User: I have a nanobody designed against a bacterial plasmid stabilization protein. How does it sit on its target?

Target: MYKILIKKSAEKDIDGINEPYLSAIINDIESLKENPRNINVKKLVNKSNEYRLRVGDYRVLFFIEEEEKVIKISRVIHRKDAYK

Starting nanobody: EVQLVESGGGTVQPGGSLRLSCEVSGTLNGIYIAGWDRQAPGKQRELVATITSSGGITYADSVKGRFAISRDKDKNTVYLEMNNLKPEDTAVYYCDVIQFSSSTGELYRSWGQGTQVTVSS

Predicted structure:
Amino acid sequence: MYKILIKKSAEKDIDGINEPYLSAIINDIESLKENPRNINVKKLVNKSNEYRLRVGDYRVLFFIEEEEKVIKISRVIHRKDAYK
Amino acid sequence: EVQLVESGGGTVQPGGSLRLSCEVSGTLNGIYIAGWDRQAPGKQRELVATITSSGGITYADSVKGRFAISRDKDKNTVYLEMNNLKPEDTAVYYCDVIQFSSSTGELYRSWGQGTQVTVSS
């Protein structure tokens, strides 16, 4: 299936997230290995390989490198911070 | 990666108690989530409880107030204390860990073999 790599920016984002949200986010990220285009995923407009996974009030931003079968998690942000 | 070995399952009467143990071998550091899932015959695997590297704890609604998860860092062991057990708690209980590799950033998930818990009247 896909390999999931976390970028430093997303690692920092995750450090600031408390339960119960952290567990839900990590589990939903892990599920991308089998289905990176599930019902909670949307492709970002005007981006070639960028996607957003919705987990409650959080958004997980990621890239798909199809040739290598790699998902790179770039950000994990609260939807309120998406207006900044 | 880590290897996980569960123990402490068994058969008890309703209202009884059990303590599950999950011994973790290998290196468990950085960001991780350790926890317990369970699967009853013919049902989907469901989350029971989690404990994070920062000490955050969650429980499924069905077990709140009856189950307690903890970690002993000195013994590298994750515990699930199960009290006031009910027939509906009958399942195979699995320990699992999700962690990010500190060297590559790769997400890994490790599962134990599972331990049977049976609550029979």

Reply: The structures are predicted, and every judgement of binding comes from assessing those models rather than from measurement. Numbering runs sequentially along each chain, without an antibody scheme.

CDR3 lies along a target strand, with nanobody G105 and L107 forming backbone hydrogen bonds to target I6 and I4. The nanobody's I31, I33, I98 and F100 cover a hydrophobic patch around target I14 and I26, while its R109 forms a salt bridge with target E30.

User: What does I31Y do in CDR1, where the isoleucine rests against target I14?

Reply: It is expected to enhance affinity, making this the best design so far. Tyrosine lies against target E11 and D15 and hydrogen-bonds to D15, as nanobody S54 now does too. A ring with a hydroxyl probably suits this acidic helix face.

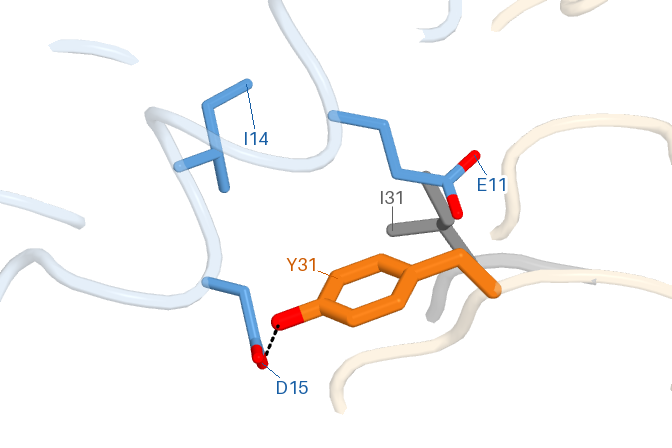
I31Y near target E11, I14 and D15, with the old side chain gray, the new one orange and target residues blue. These views use one predicted model apiece and draw its polar contacts as dashes; only those that persist from model to model count as bonds in the text.

User: And L107Y? The leucine pairs its backbone with target I4 and contacts I4, I6 and E30.

Reply: Expected affinity drops sharply, and the nanobody can no longer be placed reliably. Tyrosine may be too bulky for the space between the target's strand and helix.

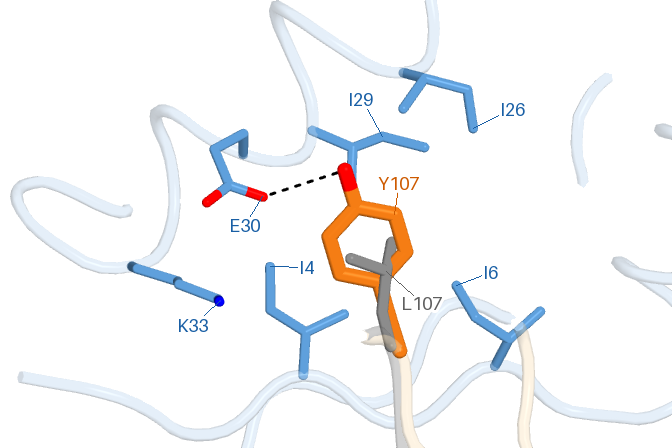
L107Y among target I4, I6, I26, I29 and E30.

User: What about I33P+T58R+L107H? Besides that leucine, it replaces I33, beside target L22, and T58, beside target E19.

Reply: This is expected to reduce affinity greatly, with no dependable binding mode. Proline could distort CDR1, and histidine may be too polar for the leucine's site, but their effects cannot be separated.

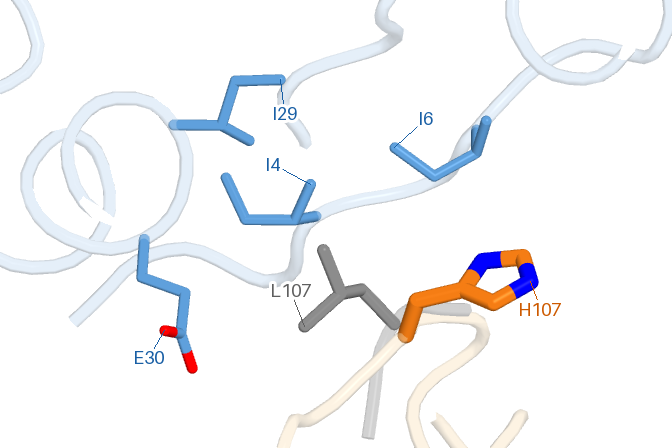
L107H overlaid on the earlier pose, near target I4, I6, I29 and E30.

User: Take T52L+S54H+R109K. T52 grazes target D15, S54 hydrogen-bonds to it, and R109 bonds with target N27 and E30.

Reply: A reduction in affinity is expected. L52 reaches target E19, but H54 loses the bond to D15, and K109 merely leans on E30. The lost polar interactions are a plausible cause.

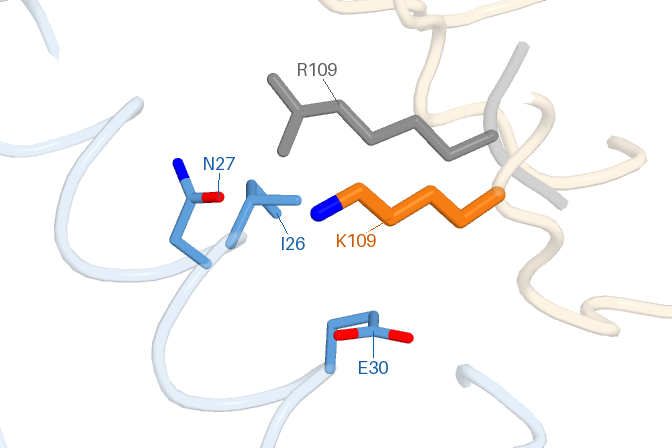
R109K beside target I26, N27 and E30.

User: How does Y31A+F100I+G105M+E106D fare? Y31 touches target E11 and D15, F100 covers I6, E11 and I14, G105 pairs with I6, and E106 lies along K3 and L5.

Reply: Affinity is expected to fall steeply, and no convincing complex emerges. Removing both aromatic rings may leave too little contact surface, though the strand changes could also matter.

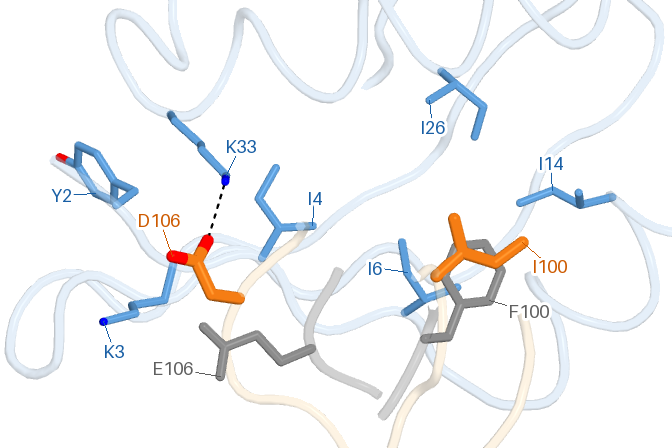
F100I and E106D with target K3, I4, I6, I14 and I26.

User: Consider S54T+L107Y+R109F, at residues that bond with target D15, I4, and N27 and E30, respectively.

Reply: The combination is expected to reduce affinity severely, leaving the placement uncertain. L107Y did that alone, so little can be learned about its companions.

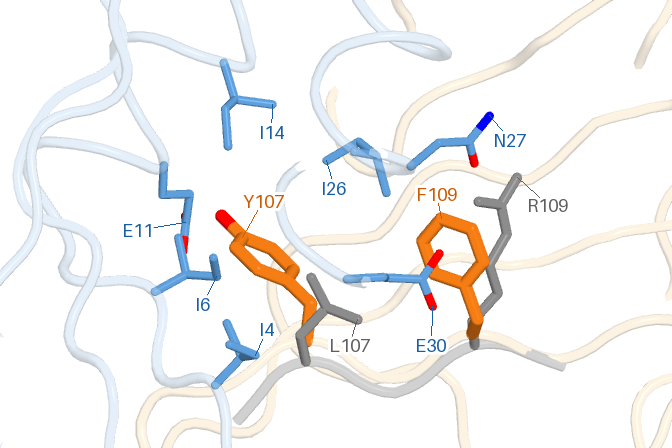
L107Y and R109F overlaid on the earlier pose, near target I4, I6, N27 and E30.

User: What if only S54R is made, replacing the serine bonded to target D15?

Reply: Expected affinity hardly moves, so the I31Y design stays. Arginine hydrogen-bonds to the backbone of target I17, and the nanobody repositions, its Y31 trading target E11 and D15 for E19 and L22. The gains and losses seem to cancel.

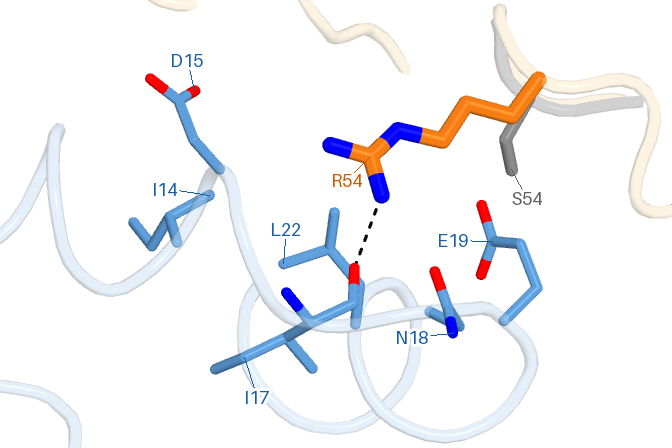
S54R near target D15, I17, N18 and E19.

User: And Y31F+I33P+F100Q? Y31 bonds to target D15, I33 touches L22, and F100 covers I6, E11 and I14.

Reply: Here a large reduction in affinity is expected, without a trustworthy structure. A lost hydroxyl, a constrained backbone and a polar amide facing isoleucines could each contribute.

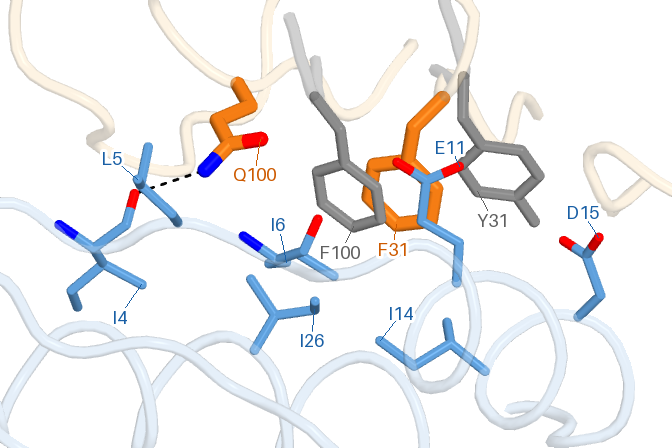
Y31F and F100Q near target I6, E11, I14 and D15.

User: What happens with I98M+F100W+G105Y+R109Y? The old residues meet target I26, the I6 and I14 patch, the I6 backbone, and N27 and E30, respectively.

Reply: These are expected to reduce affinity. The nanobody settles differently: W100 reaches target I6, I26 and I29 and bonds to E30, Y105 touches K3, and M98 and Y109 only brush I26. Losing the backbone bond at 105 and the salt bridge at 109 may outweigh the tryptophan's contacts.

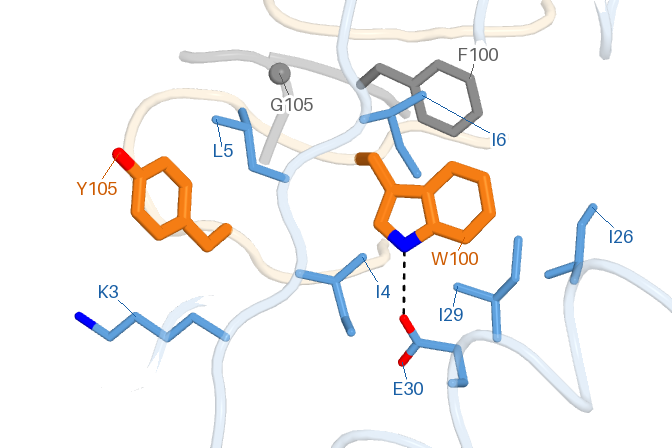
F100W and G105Y with target K3, I6, I26, I29 and E30.

User: How about G56F+S102R+G105R? G56 and S102 have no consistent partner, while G105 pairs with target I6.

Reply: Together they are expected to enhance affinity, and this becomes the best design so far. F56 lies against target E19 and P20. Both arginines form salt bridges with target E11, and R105 keeps the backbone pairing. The nanobody also moves, bringing its Y31 to target E19, L22, S23 and I26. Complementary charge and added surface may both help.

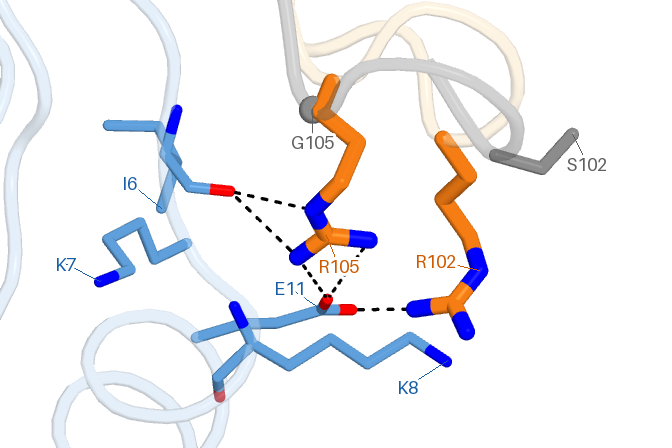
G105R and S102R near target I6, K7, K8 and E11.

User: From there, what does F56K do to the residue lying against target E19 and P20?

Reply: It is expected to reduce affinity. Lysine still touches E19, but forms no salt bridge and loses P20. Aromatic rings sit well against proline, which probably favors phenylalanine here.

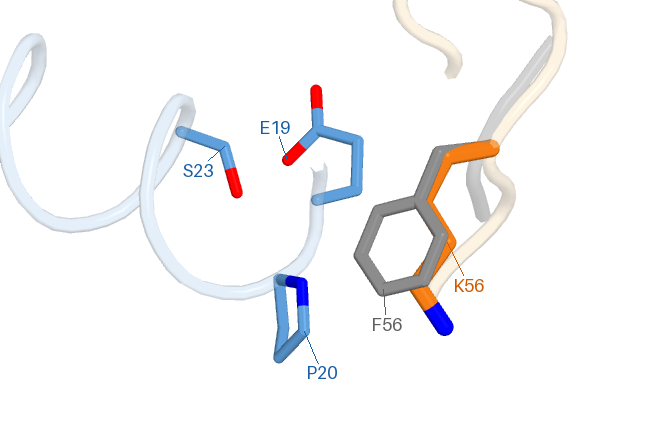
F56K beside target E19, P20 and S23.

User: And Y31K+I33N+F56K? Y31 engages target E19, L22, S23 and I26, I33 touches S23 and I26, and F56 meets E19 and P20.

Reply: Expected affinity is greatly reduced, and the model finds no reliable arrangement. F56K alone cost less, suggesting that the CDR1 changes add harm by removing hydrophobic cover from the helix.

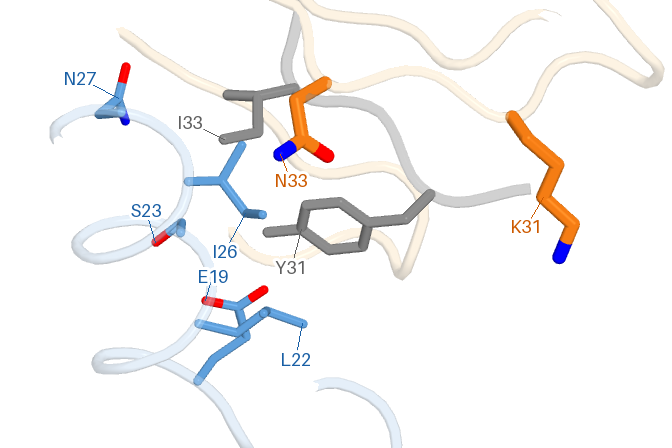
Y31K and I33N overlaid on the earlier pose, near target E19, L22, S23 and I26.

User: What about F56V, at that same contact with target E19 and P20?

Reply: Valine is also expected to reduce affinity. Like lysine, it keeps E19 and loses P20, so hydrophobicity alone seems insufficient without the ring's reach.

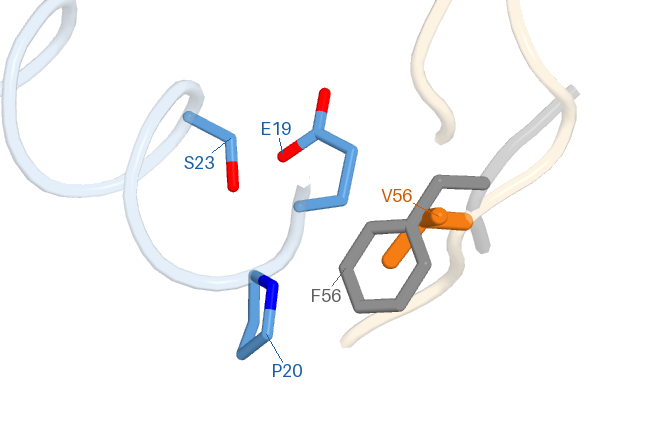
F56V beside target E19, P20 and S23.

User: Now F100L, where the ring touches target I6 and E11?

Reply: Affinity is expected to stay about level, and the change is not kept. Leucine retains I6, while nanobody R105 loses its salt bridge but still lies against target E11. A ring appears dispensable at 100 in this design.

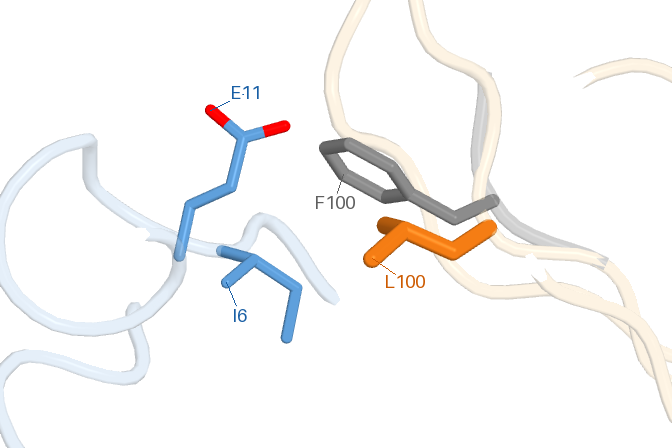
F100L with target I6 and E11.

User: What of N29S+T58I+F100Y+S103R? Only F100 has regular partners, target I6 and E11.

Reply: No real difference in affinity is expected, so these are set aside. Y100 adds a hydrogen bond to target E11, perhaps offset by nanobody R105 losing its salt bridge there. I58 skims target S23, while S29 and R103 remain unengaged.

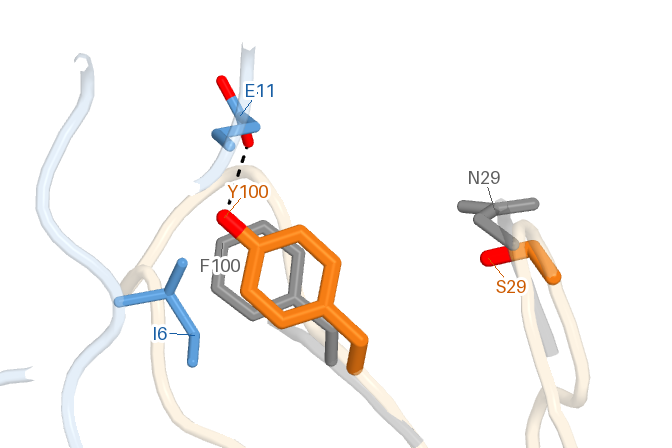
F100Y and N29S, with target I6 and E11.

User: And E106Y, replacing the glutamate that lies against target K3?

Reply: This leaves expected affinity essentially unchanged and is not carried forward. Tyrosine spreads over target K3, I4 and L5, and nanobody R102 gains a salt bridge to target D15. The contacts do not explain the lack of benefit.

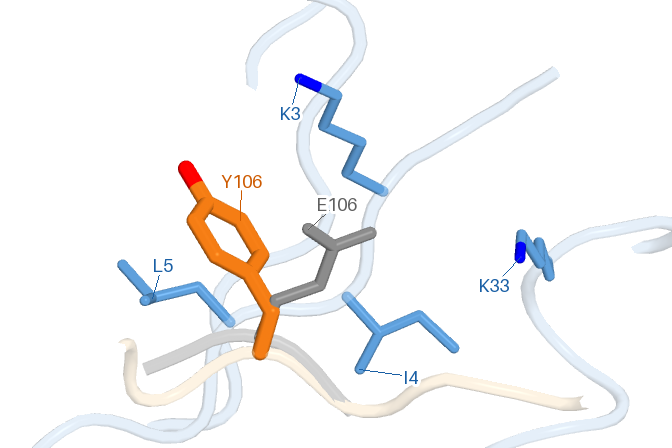
E106Y along target K3, I4 and L5.

User: How does S54R+I98K+Q99L+F100L do? S54 grazes target E19, I98 touches N27 and E30, Q99 has no regular partner, and F100 meets I6 and E11.

Reply: The set is expected to enhance affinity and is now the best design so far. R54 bonds to the backbone of target I17 and lies against E19, which nanobody T52 now hydrogen-bonds. K98 bonds to target N27, L100 keeps I6, and L99 stays unengaged. The added hydrogen bonds may explain it, but no single change earns the credit: S54R and F100L were each neutral alone in earlier designs.

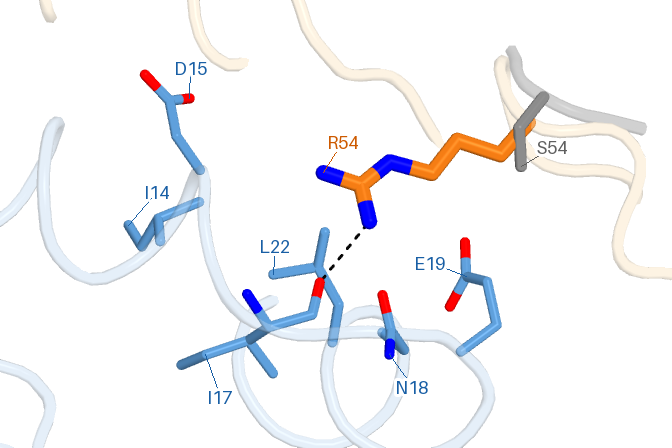
S54R near target D15, I17, N18 and E19.

User: What about K98H+L100K+R105F? K98 meets target N27 and E30, L100 touches I6, and R105 pairs with I6 while contacting K8 and E11.

Reply: A steep loss of affinity is expected, with no credible docking. Placing a charge against I6 and removing one near E11 are both possible causes.

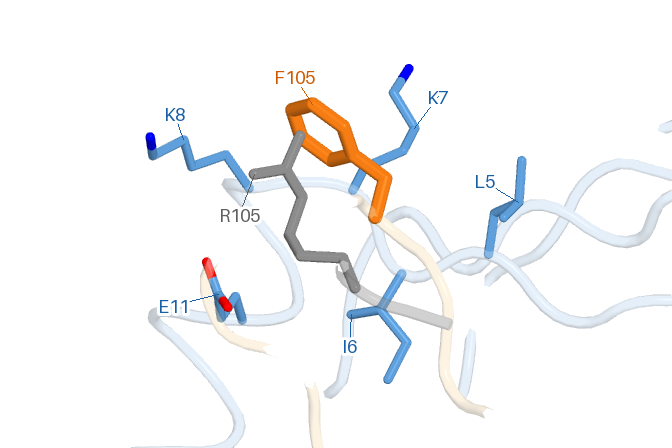
R105F near target I6, K7, K8 and E11.

User: And Y31F+R54G+R102E+L107F? Y31 bonds to target E19 and S23, R54 to I17, and R102 to E11 and D15, while L107 pairs with I4 and contacts I26, I29 and E30.

Reply: This is expected to reduce affinity greatly. The nanobody sits differently, with F31 back near target E11 and D15, and G54 scarcely engaged. E102 forms a salt bridge with target K8 but lies close to negative E11. F107 touches I6 and I26 without the backbone bond to I4. Lost hydrogen bonds and charge repulsion probably both contribute.

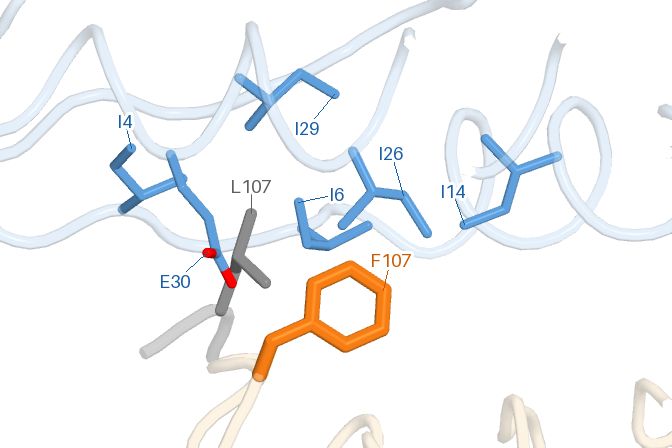
L107F among target I4, I6, I26, I29 and E30.

User: Which design is best overall?

Reply: The one carrying I31Y+S54R+G56F+I98K+Q99L+F100L+S102R+G105R. Its interface is confidently predicted, and its expected affinity is greatly enhanced over the start.

Final nanobody: EVQLVESGGGTVQPGGSLRLSCEVSGTLNGYYIAGWDRQAPGKQRELVATITSRGFITYADSVKGRFAISRDKDKNTVYLEMNNLKPEDTAVYYCDVKLLSRSTRELYRSWGQGTQVTVSS

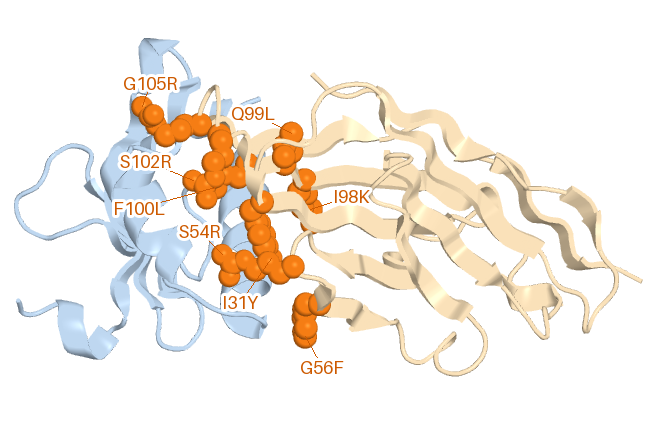
The whole final complex, target pale blue and nanobody pale orange, with side chains that differ from the start as orange spheres.

User: So what does this target want from a binder?

Reply: The predictions favor a CDR3 whose backbone pairs with target I4 and I6 through positions 107 and 105. Leucine suits 107, nestled among target I4, I26, I29 and E30. Position 100 suits a hydrophobic residue against target I6, whether leucine, phenylalanine or tyrosine, and 106 tolerates glutamate or tyrosine.

On the helices, they favor tyrosine at 31, combining hydrophobic contact with hydrogen bonding, isoleucine beside it at 33, and phenylalanine at 56 to reach target P20. Long basic side chains appear to suit the rim: nanobody R102 and R105 near target E11, R54 by the I17 backbone, and K98 and R109 near E30. That evidence comes mostly from combined changes.

The predictions argue against tyrosine at 107 and valine or lysine at 56. Less certainly, they discourage other rings at 107, proline at 33, glutamine or lysine at 100, an acid at 102, and anything that breaks the backbone pairing.